The target is endonuclease YncB, a thermonuclease-family protein from Flavobacteriaceae, and the binder is a 91-residue helical minibinder.

Target sequence: MIKIKFYLFLFLCSALSFAKPLNGYVVAINDGDTFVLLDDTKTQHKIRLAEIDCPESGQPFGKNAKQFLSDLIFNKTVYCQVLNIDKYGREICKVYLEPNLKTYVSSELVKAGLAWHYKRYSNSIELDKFEKEARRCKRGLWAEPNAIAPWNWRRN

Starting binder: EKRYTAEERAEKALKEAEKEGKTDLAKYIRKVLNGDFDAKEFIEFAKKQTEEEYEVLQDALFVALEQGKISEEELKELFKKLAKIQKKKNQ

In silico complex, binder last:
Amino acid sequence: MIKIKFYLFLFLCSALSFAKPLNGYVVAINDGDTFVLLDDTKTQHKIRLAEIDCPESGQPFGKNAKQFLSDLIFNKTVYCQVLNIDKYGREICKVYLEPNLKTYVSSELVKAGLAWHYKRYSNSIELDKFEKEARRCKRGLWAEPNAIAPWNWRRN
Amino acid sequence: EKRYTAEERAEKALKEAEKEGKTDLAKYIRKVLNGDFDAKEFIEFAKKQTEEEYEVLQDALFVALEQGKISEEELKELFKKLAKIQKKKNQ
Repeated sequence: MIKIKFYLFLFLCSALSFAKPLNGYVVAINDGDTFVLLDDTKTQHKIRLAEIDCPESGQPFGKNAKQFLSDLIFNKTVYCQVLNIDKYGREICKVYLEPNLKTYVSSELVKAGLAWHYKRYSNSIELDKFEKEARRCKRGLWAEPNAIAPWNWRRN
Repeated sequence: EKRYTAEERAEKALKEAEKEGKTDLAKYIRKVLNGDFDAKEFIEFAKKQTEEEYEVLQDALFVALEQGKISEEELKELFKKLAKIQKKKNQ
């Protein structure tokens, strides 16, 4: 009896102390890695996709990345895990298409050659693998010989 | 770090538009905040703005939603129309 209650308590505490779930309806796409969702209380959240960086809107492939994200998630419910909040007040999230977290949105952008794996903020071996594959196959960004990373583009 | 609300973003942008002498943008932000617009009017105005200026108008729409000046259904329909326009332009 007491041991069963203790295990249940540990499970609940563990679940509450990690990812903060945030699920909602995608009402707007701002660029390839930023969108707005409405949660079940109709509160809006500005979401920044975790672990990747997309071309800027004025940068080559910026509009392609934005349209790809729109085709993937606009007007749909998505399932987010909130990692932190950045200095711009955006929630940085791992975003998934399904409640079982099967399709990782950041992965889909990298596979399509429409985002960089943002190694400054991520050690993901899988995103690195997907970027290398997109480069090898010359997808999106990688069809051009001199793609400029967004963090370098912002410096110009 | 903390989230910024739509209201905080919209108020900041309104002050910046006034400071920069962007009177038409500032005036239209106020109209949207008060729910004093229709979808066709909003779309025609938004098409003329930069992406940054359009994001401010989005924040104003979210404030109007929170204050009950437009419905969630009206807001979703407006964004669907805007998305179709953007998709056509990108093709």

The site lies mostly on the target's strands. Target Y25, V27, A28, V36 and L38 form a hydrophobic patch with loop residue F74, while N30, K42, Q44, K46 and helical K66 offer polar and positive groups. The binder's fourth and fifth helices cover this surface, and its N-terminal loop runs along target I85 to E91. All structures and changes in binding described here are computed predictions, not measurements.

The first candidate is R3L. Binder R3 hydrogen-bonds to the target's Q44 backbone, rests against H45 and forms a salt bridge with E91. R3L is predicted to be strongly unfavorable for binding. Leucine touches only target K87, and neighboring binder E1 and Y4 lose contacts. Arginine's polar interactions probably hold the whole loop in place.

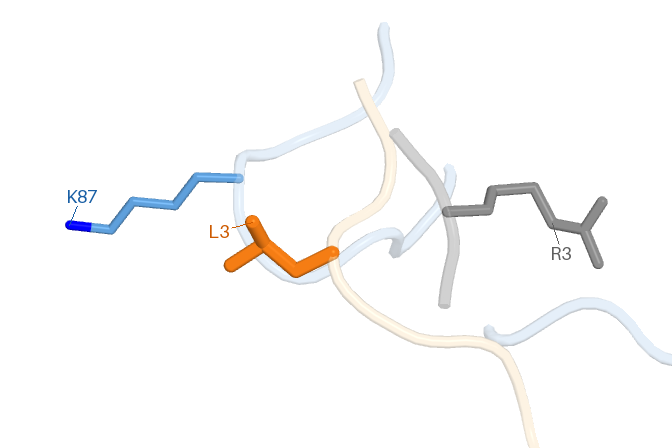
R3L near target K87, with the old binder laid onto the new pose (old side chain gray, new orange, target blue). Here and below, any dashes link polar atoms that lie close in one sampled model; the text goes by what most predictions agree on, which may be fewer bonds.

F79Y alters a fifth-helix residue that lies against target V27. The variant is thought to leave this binder much less able to bind the target. No reliable binding pose emerges, perhaps because the added hydroxyl is costly to bury against a hydrophobic surface.

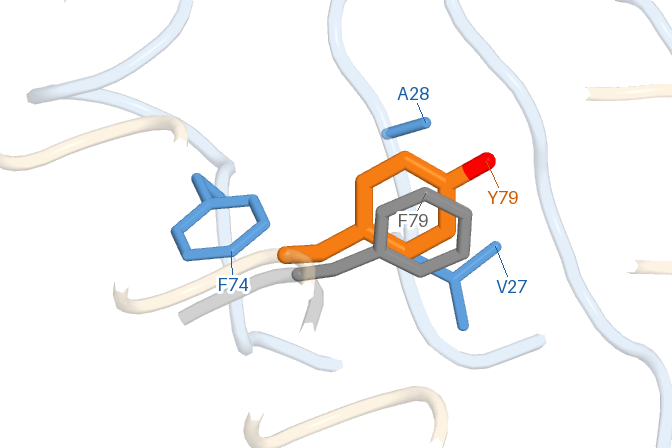
F79Y with target V27, A28 and F74.

E72W replaces a glutamate that contacts target L38 and pairs with K42. With this variant, predicted affinity decreases sharply relative to the baseline. The binder's placement becomes uncertain. Tryptophan cannot form the salt bridge, and its bulk may also be hard to fit.

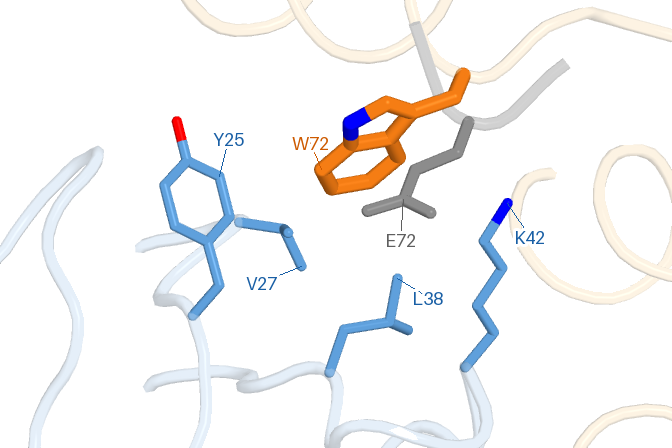
E72W with target Y25, V27, L38 and K42.

E1D shortens the binder's first residue, which lies along target I85, D86 and K87. E1D is predicted to be about neutral for binding and is not kept. Aspartate retains I85 and D86, while the K87 contact and the backbone hydrogen bond from binder Y4 to target G89 disappear. Neither seems essential.

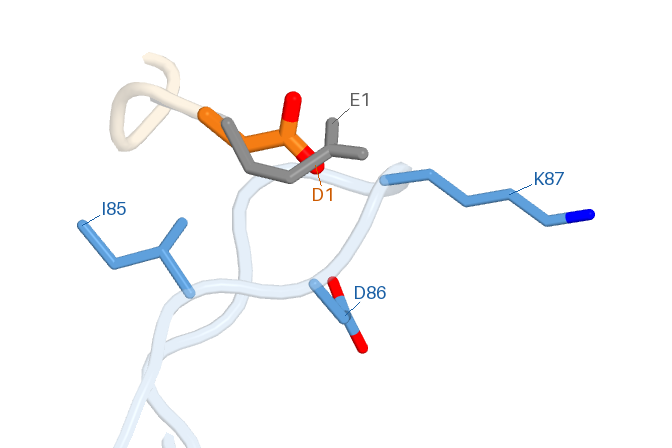
E1D with target I85, D86 and K87.

L75N, F79L and N90Y come together. Binder L75 and F79 both touch target V27, and N90 touches target K63. The variant is expected to leave the binder far less able to bind. It has no dependable pose. Reduced hydrophobic cover over V27 is a plausible cause, though the substitutions cannot be separated.

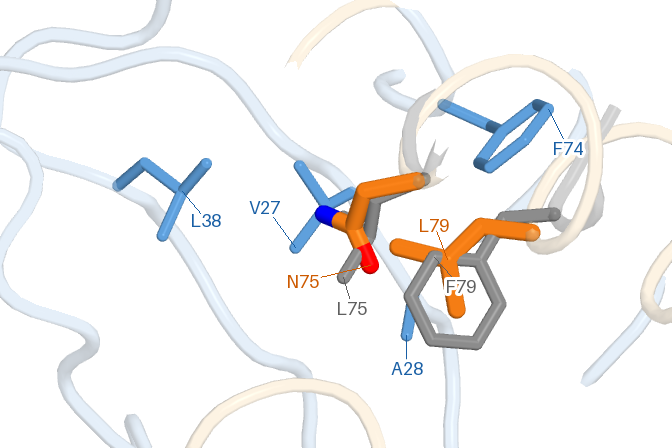
F79L and L75N laid onto the baseline pose, with target V27, A28, L38 and F74.

The next candidate combines K2Y, E72D, K80T and Q86Y. Binder E72 pairs with target K42 and K80 rests on target F74, while K2 and Q86 only graze the surface. Computed affinity falls far below the baseline. The complex is poorly defined. A shorter acid may struggle to reach K42, but any of the changes could contribute.

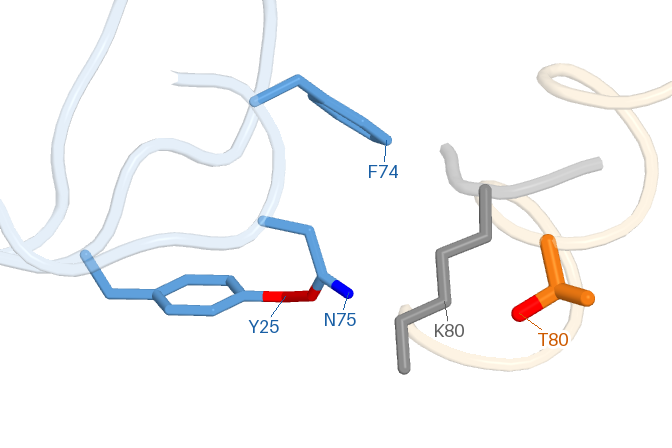
K80T laid onto the baseline pose, with target Y25, F74 and N75.

K2R changes a loop residue that just brushes target I85 and G89. K2R is predicted to be favorable for binding and becomes the baseline. Arginine makes the same faint contacts, and binder Y4 loses its backbone hydrogen bond to G89. The contacts do not explain the gain.

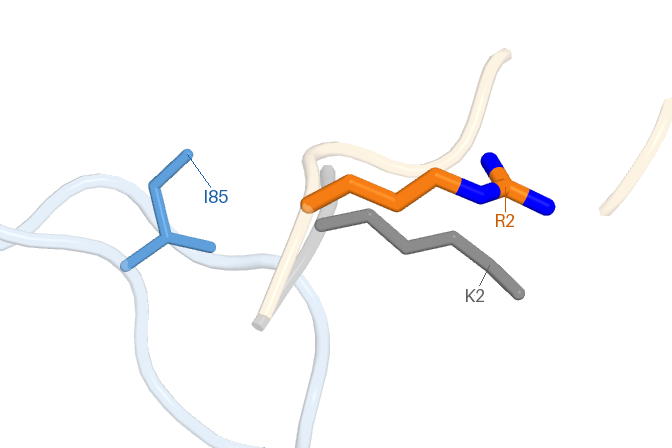
K2R with target I85.

R3K puts lysine in place of the arginine that engages target Q44, H45 and E91. The variant is modelled as much less able to bind. Lysine finds no lasting partner, and binder E1 and Y4 again lose contacts. Taken with R3L, this suggests that arginine's reach and hydrogen-bonding geometry matter, and that positive charge alone is insufficient.

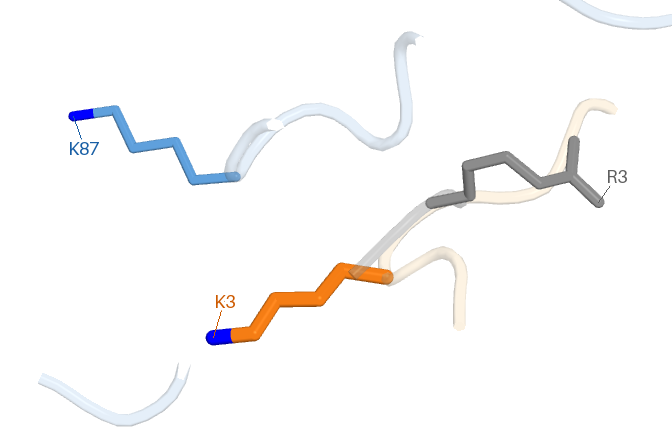
R3K near target K87, with the old binder laid onto the new pose.

A6I, L65K, K80W and K87E follow. Binder A6, L65 and K80 touch target Q44, L38 and F74 respectively, and binder K87 skims target Q67 and D71. Predicted affinity decreases greatly relative to the baseline. No clear pose results. One possible cause is the charge placed beside hydrophobic L38 and positive K42 on the target.

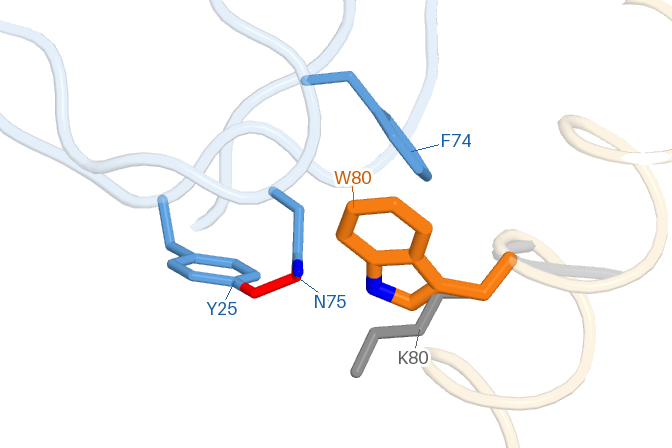
K80W laid onto the baseline pose, with target Y25, F74 and N75.

K76Q replaces a lysine lying across target Y25 and V27. The substitution is computed to be highly unfavorable for binding. The binder cannot be placed reliably. Lysine's long aliphatic stem and terminal charge may suit the tyrosine ring better than a shorter, neutral amide does.

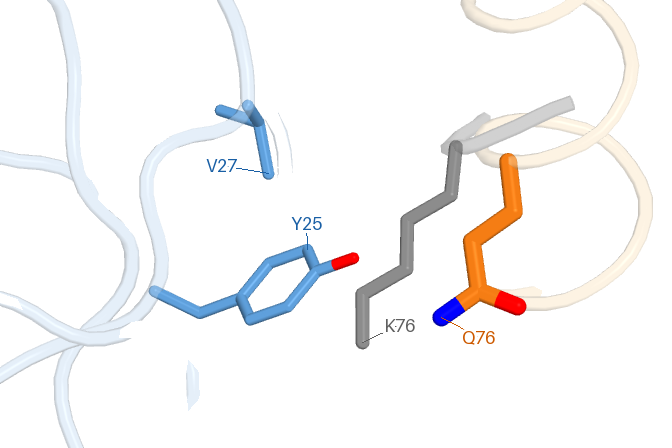
K76Q laid onto the baseline pose, with target Y25 and V27.

Another candidate joins R2E, R9V, D59E and N90K. Binder R9 hydrogen-bonds to target Q44 and touches K46, binder D59 forms a salt bridge with that lysine, and R2 and N90 make only glancing contact. The variant is expected to leave the binder far less able to bind. Its pose is unresolved. Disruption around target Q44 and K46 may be responsible, as may the charge reversal at binder position 2.

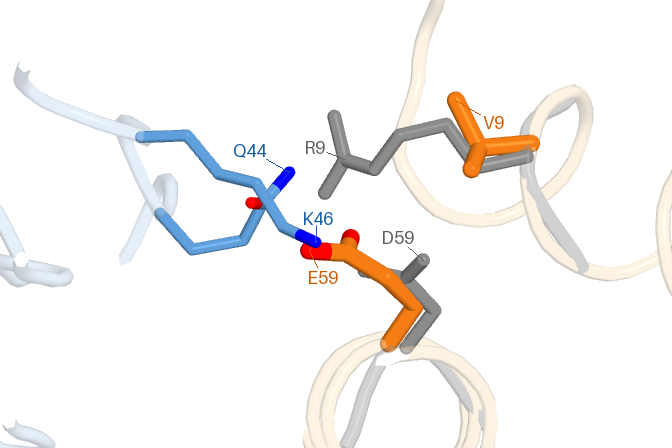
R9V and D59E laid onto the baseline pose, with target Q44 and K46.

Y4V, E55H and K80T are tried together. Binder Y4 touches target Y88 and G89, E55 touches target N30, and K80 touches target F74. Modelled affinity decreases relative to the baseline. Valine makes a backbone hydrogen bond with G89 but loses Y88, histidine keeps N30, and threonine scarcely reaches target F74 and N75. The smaller side chains at positions 4 and 80 may give up useful packing.

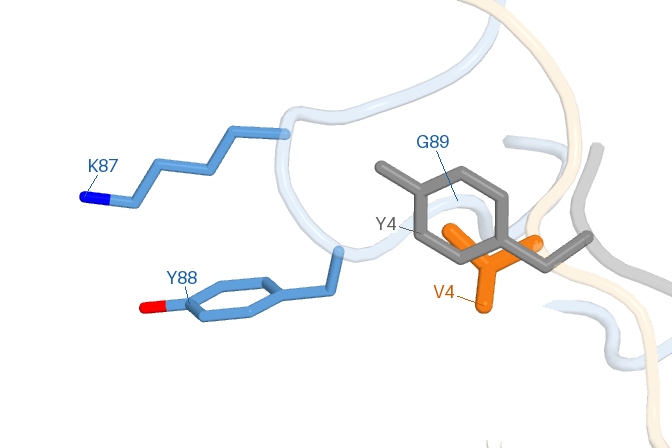
Y4V with target K87, Y88 and G89.

Next come E1Q, R9W, E16K and K88E. Binder E1 lies along target I85 to K87, and R9 hydrogen-bonds to target Q44 while sitting close to the like charge of K46. Binder E16 and K88 have no persistent target contact. The set is predicted to be favorable for binding and is carried forward. Q1 keeps the same partners, and W9 lies against target K46, Y88, G89 and R90. Binder Y4 regains its hydrogen bond to G89, while E51 loses one to target S57. Trading charge repulsion for aromatic packing is a likely benefit, although R9W is not tested alone.

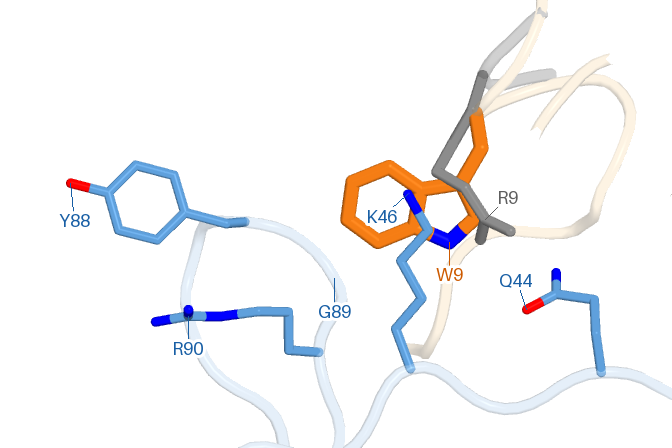
R9W with target Q44, K46, Y88, G89 and R90.

A39P, E53D and Q86E change binder residues that have no stable target partner in the baseline. The variant is thought to leave the binder better able to bind in the model, and it becomes the baseline. E86 forms a salt bridge with target K66, while P39 and D53 stay off the interface. Binder Q58, D59 and L75 gain contacts with target A28, Q44 and L38 respectively. Binder Y4 loses its hydrogen bond, W9 leaves target R90, and L65 leaves target L38. The new charge pair may help, but so may indirect adjustments from the other substitutions.

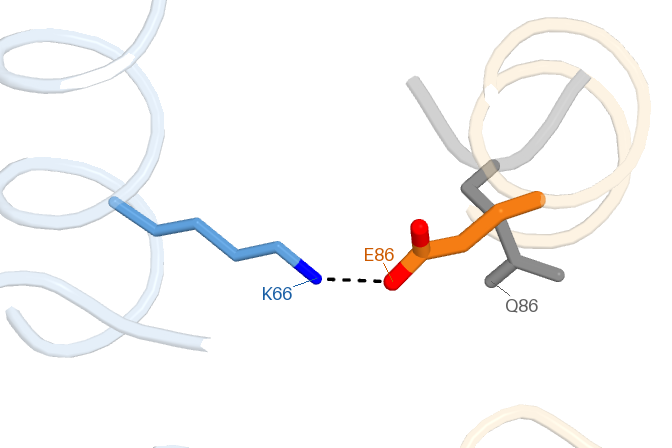
Q86E with target K66.

W9E, L75F, K76E and A83K are applied together. Binder W9 touches target K46 and G89, and the others touch target L38, Y25 and F74 respectively. Predicted affinity drops steeply relative to the baseline. No trustworthy pose remains. New charges at packing positions probably suit the site poorly, though no single change can be blamed.

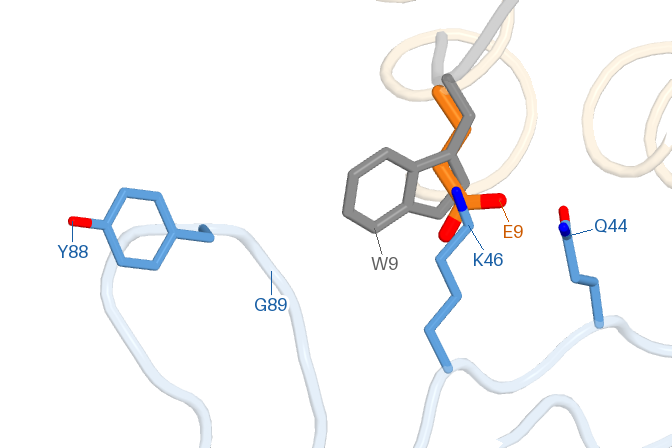
W9E laid onto the baseline pose, with target Q44, K46, Y88 and G89.

Q58F replaces a fourth-helix glutamine that touches target A28 and hydrogen-bonds to N30. Q58F is predicted to be very unfavorable for binding. The bound arrangement becomes uncertain. Phenylalanine cannot supply the hydrogen bond and may crowd the target's strand.

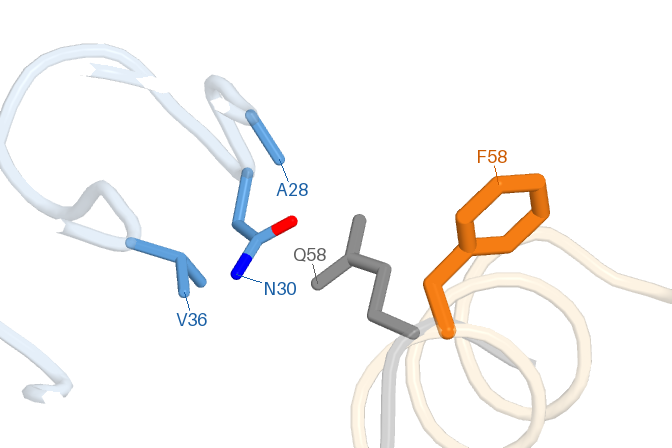
Q58F laid onto the baseline pose, with target A28, N30 and V36.

R2K, K80Q and E86L make up another candidate. Binder R2 brushes target I85 and G89, K80 now rests on target N75, and E86 pairs with target K66. The variant is expected to leave the binder about as able to bind, and the baseline stands. K2 and Q80 keep the same contacts, while L86 disengages. The K66 salt bridge therefore seems dispensable, unless the other changes offset its loss.

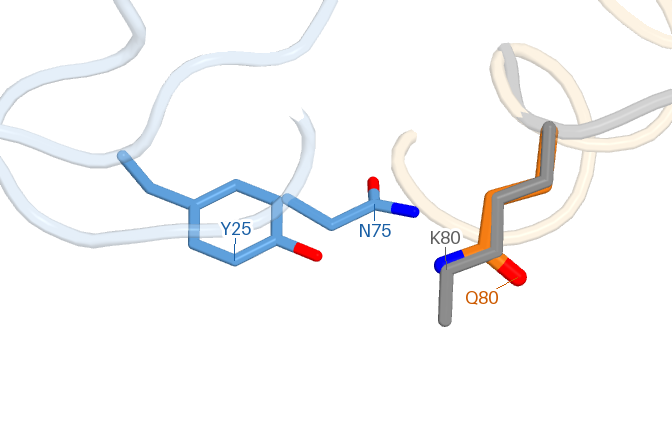
K80Q with target Y25 and N75.

The best design carries E1Q, K2R, R9W, E16K, A39P, E53D, Q86E and K88E. It is predicted to bind far better than the starting binder, and its interface is modelled with confidence.

Final binder: QRRYTAEEWAEKALKKAEKEGKTDLAKYIRKVLNGDFDPKEFIEFAKKQTEEDYEVLQDALFVALEQGKISEEELKELFKKLAKIEKEKNQ

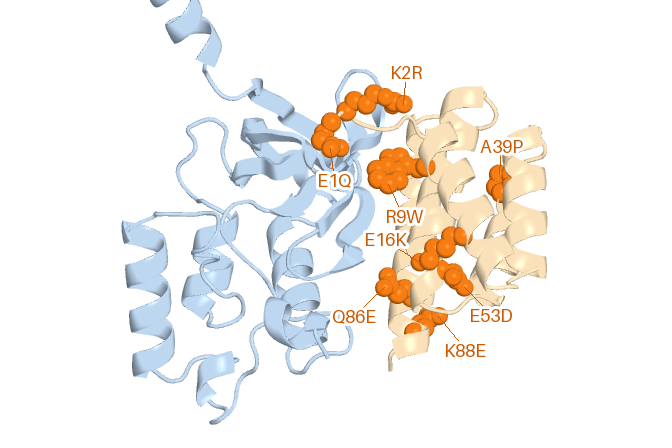
The final complex, with the target pale blue, the binder pale orange and side chains that differ from the start as orange spheres.

Against this target, the predictions favor hydrophobic cover for V27, A28, V36, L38 and F74, supplied by binder F62, L75, F79 and A83. Around that core, single substitutions support arginine at binder position 3 for the target's Q44 backbone and H45, glutamine at 58 for target N30, glutamate at 72 for target K42, and lysine at 76 for target Y25. Combined substitutions give weaker support for an aromatic at position 9 and aspartate at 59, both beside target K46. An acid at binder position 86 appears optional. The predictions argue against adding polarity over the hydrophobic patch, even a hydroxyl on binder F79, against putting bulky aromatics at 58 or 72, and against treating lysine as a stand-in for binder R3.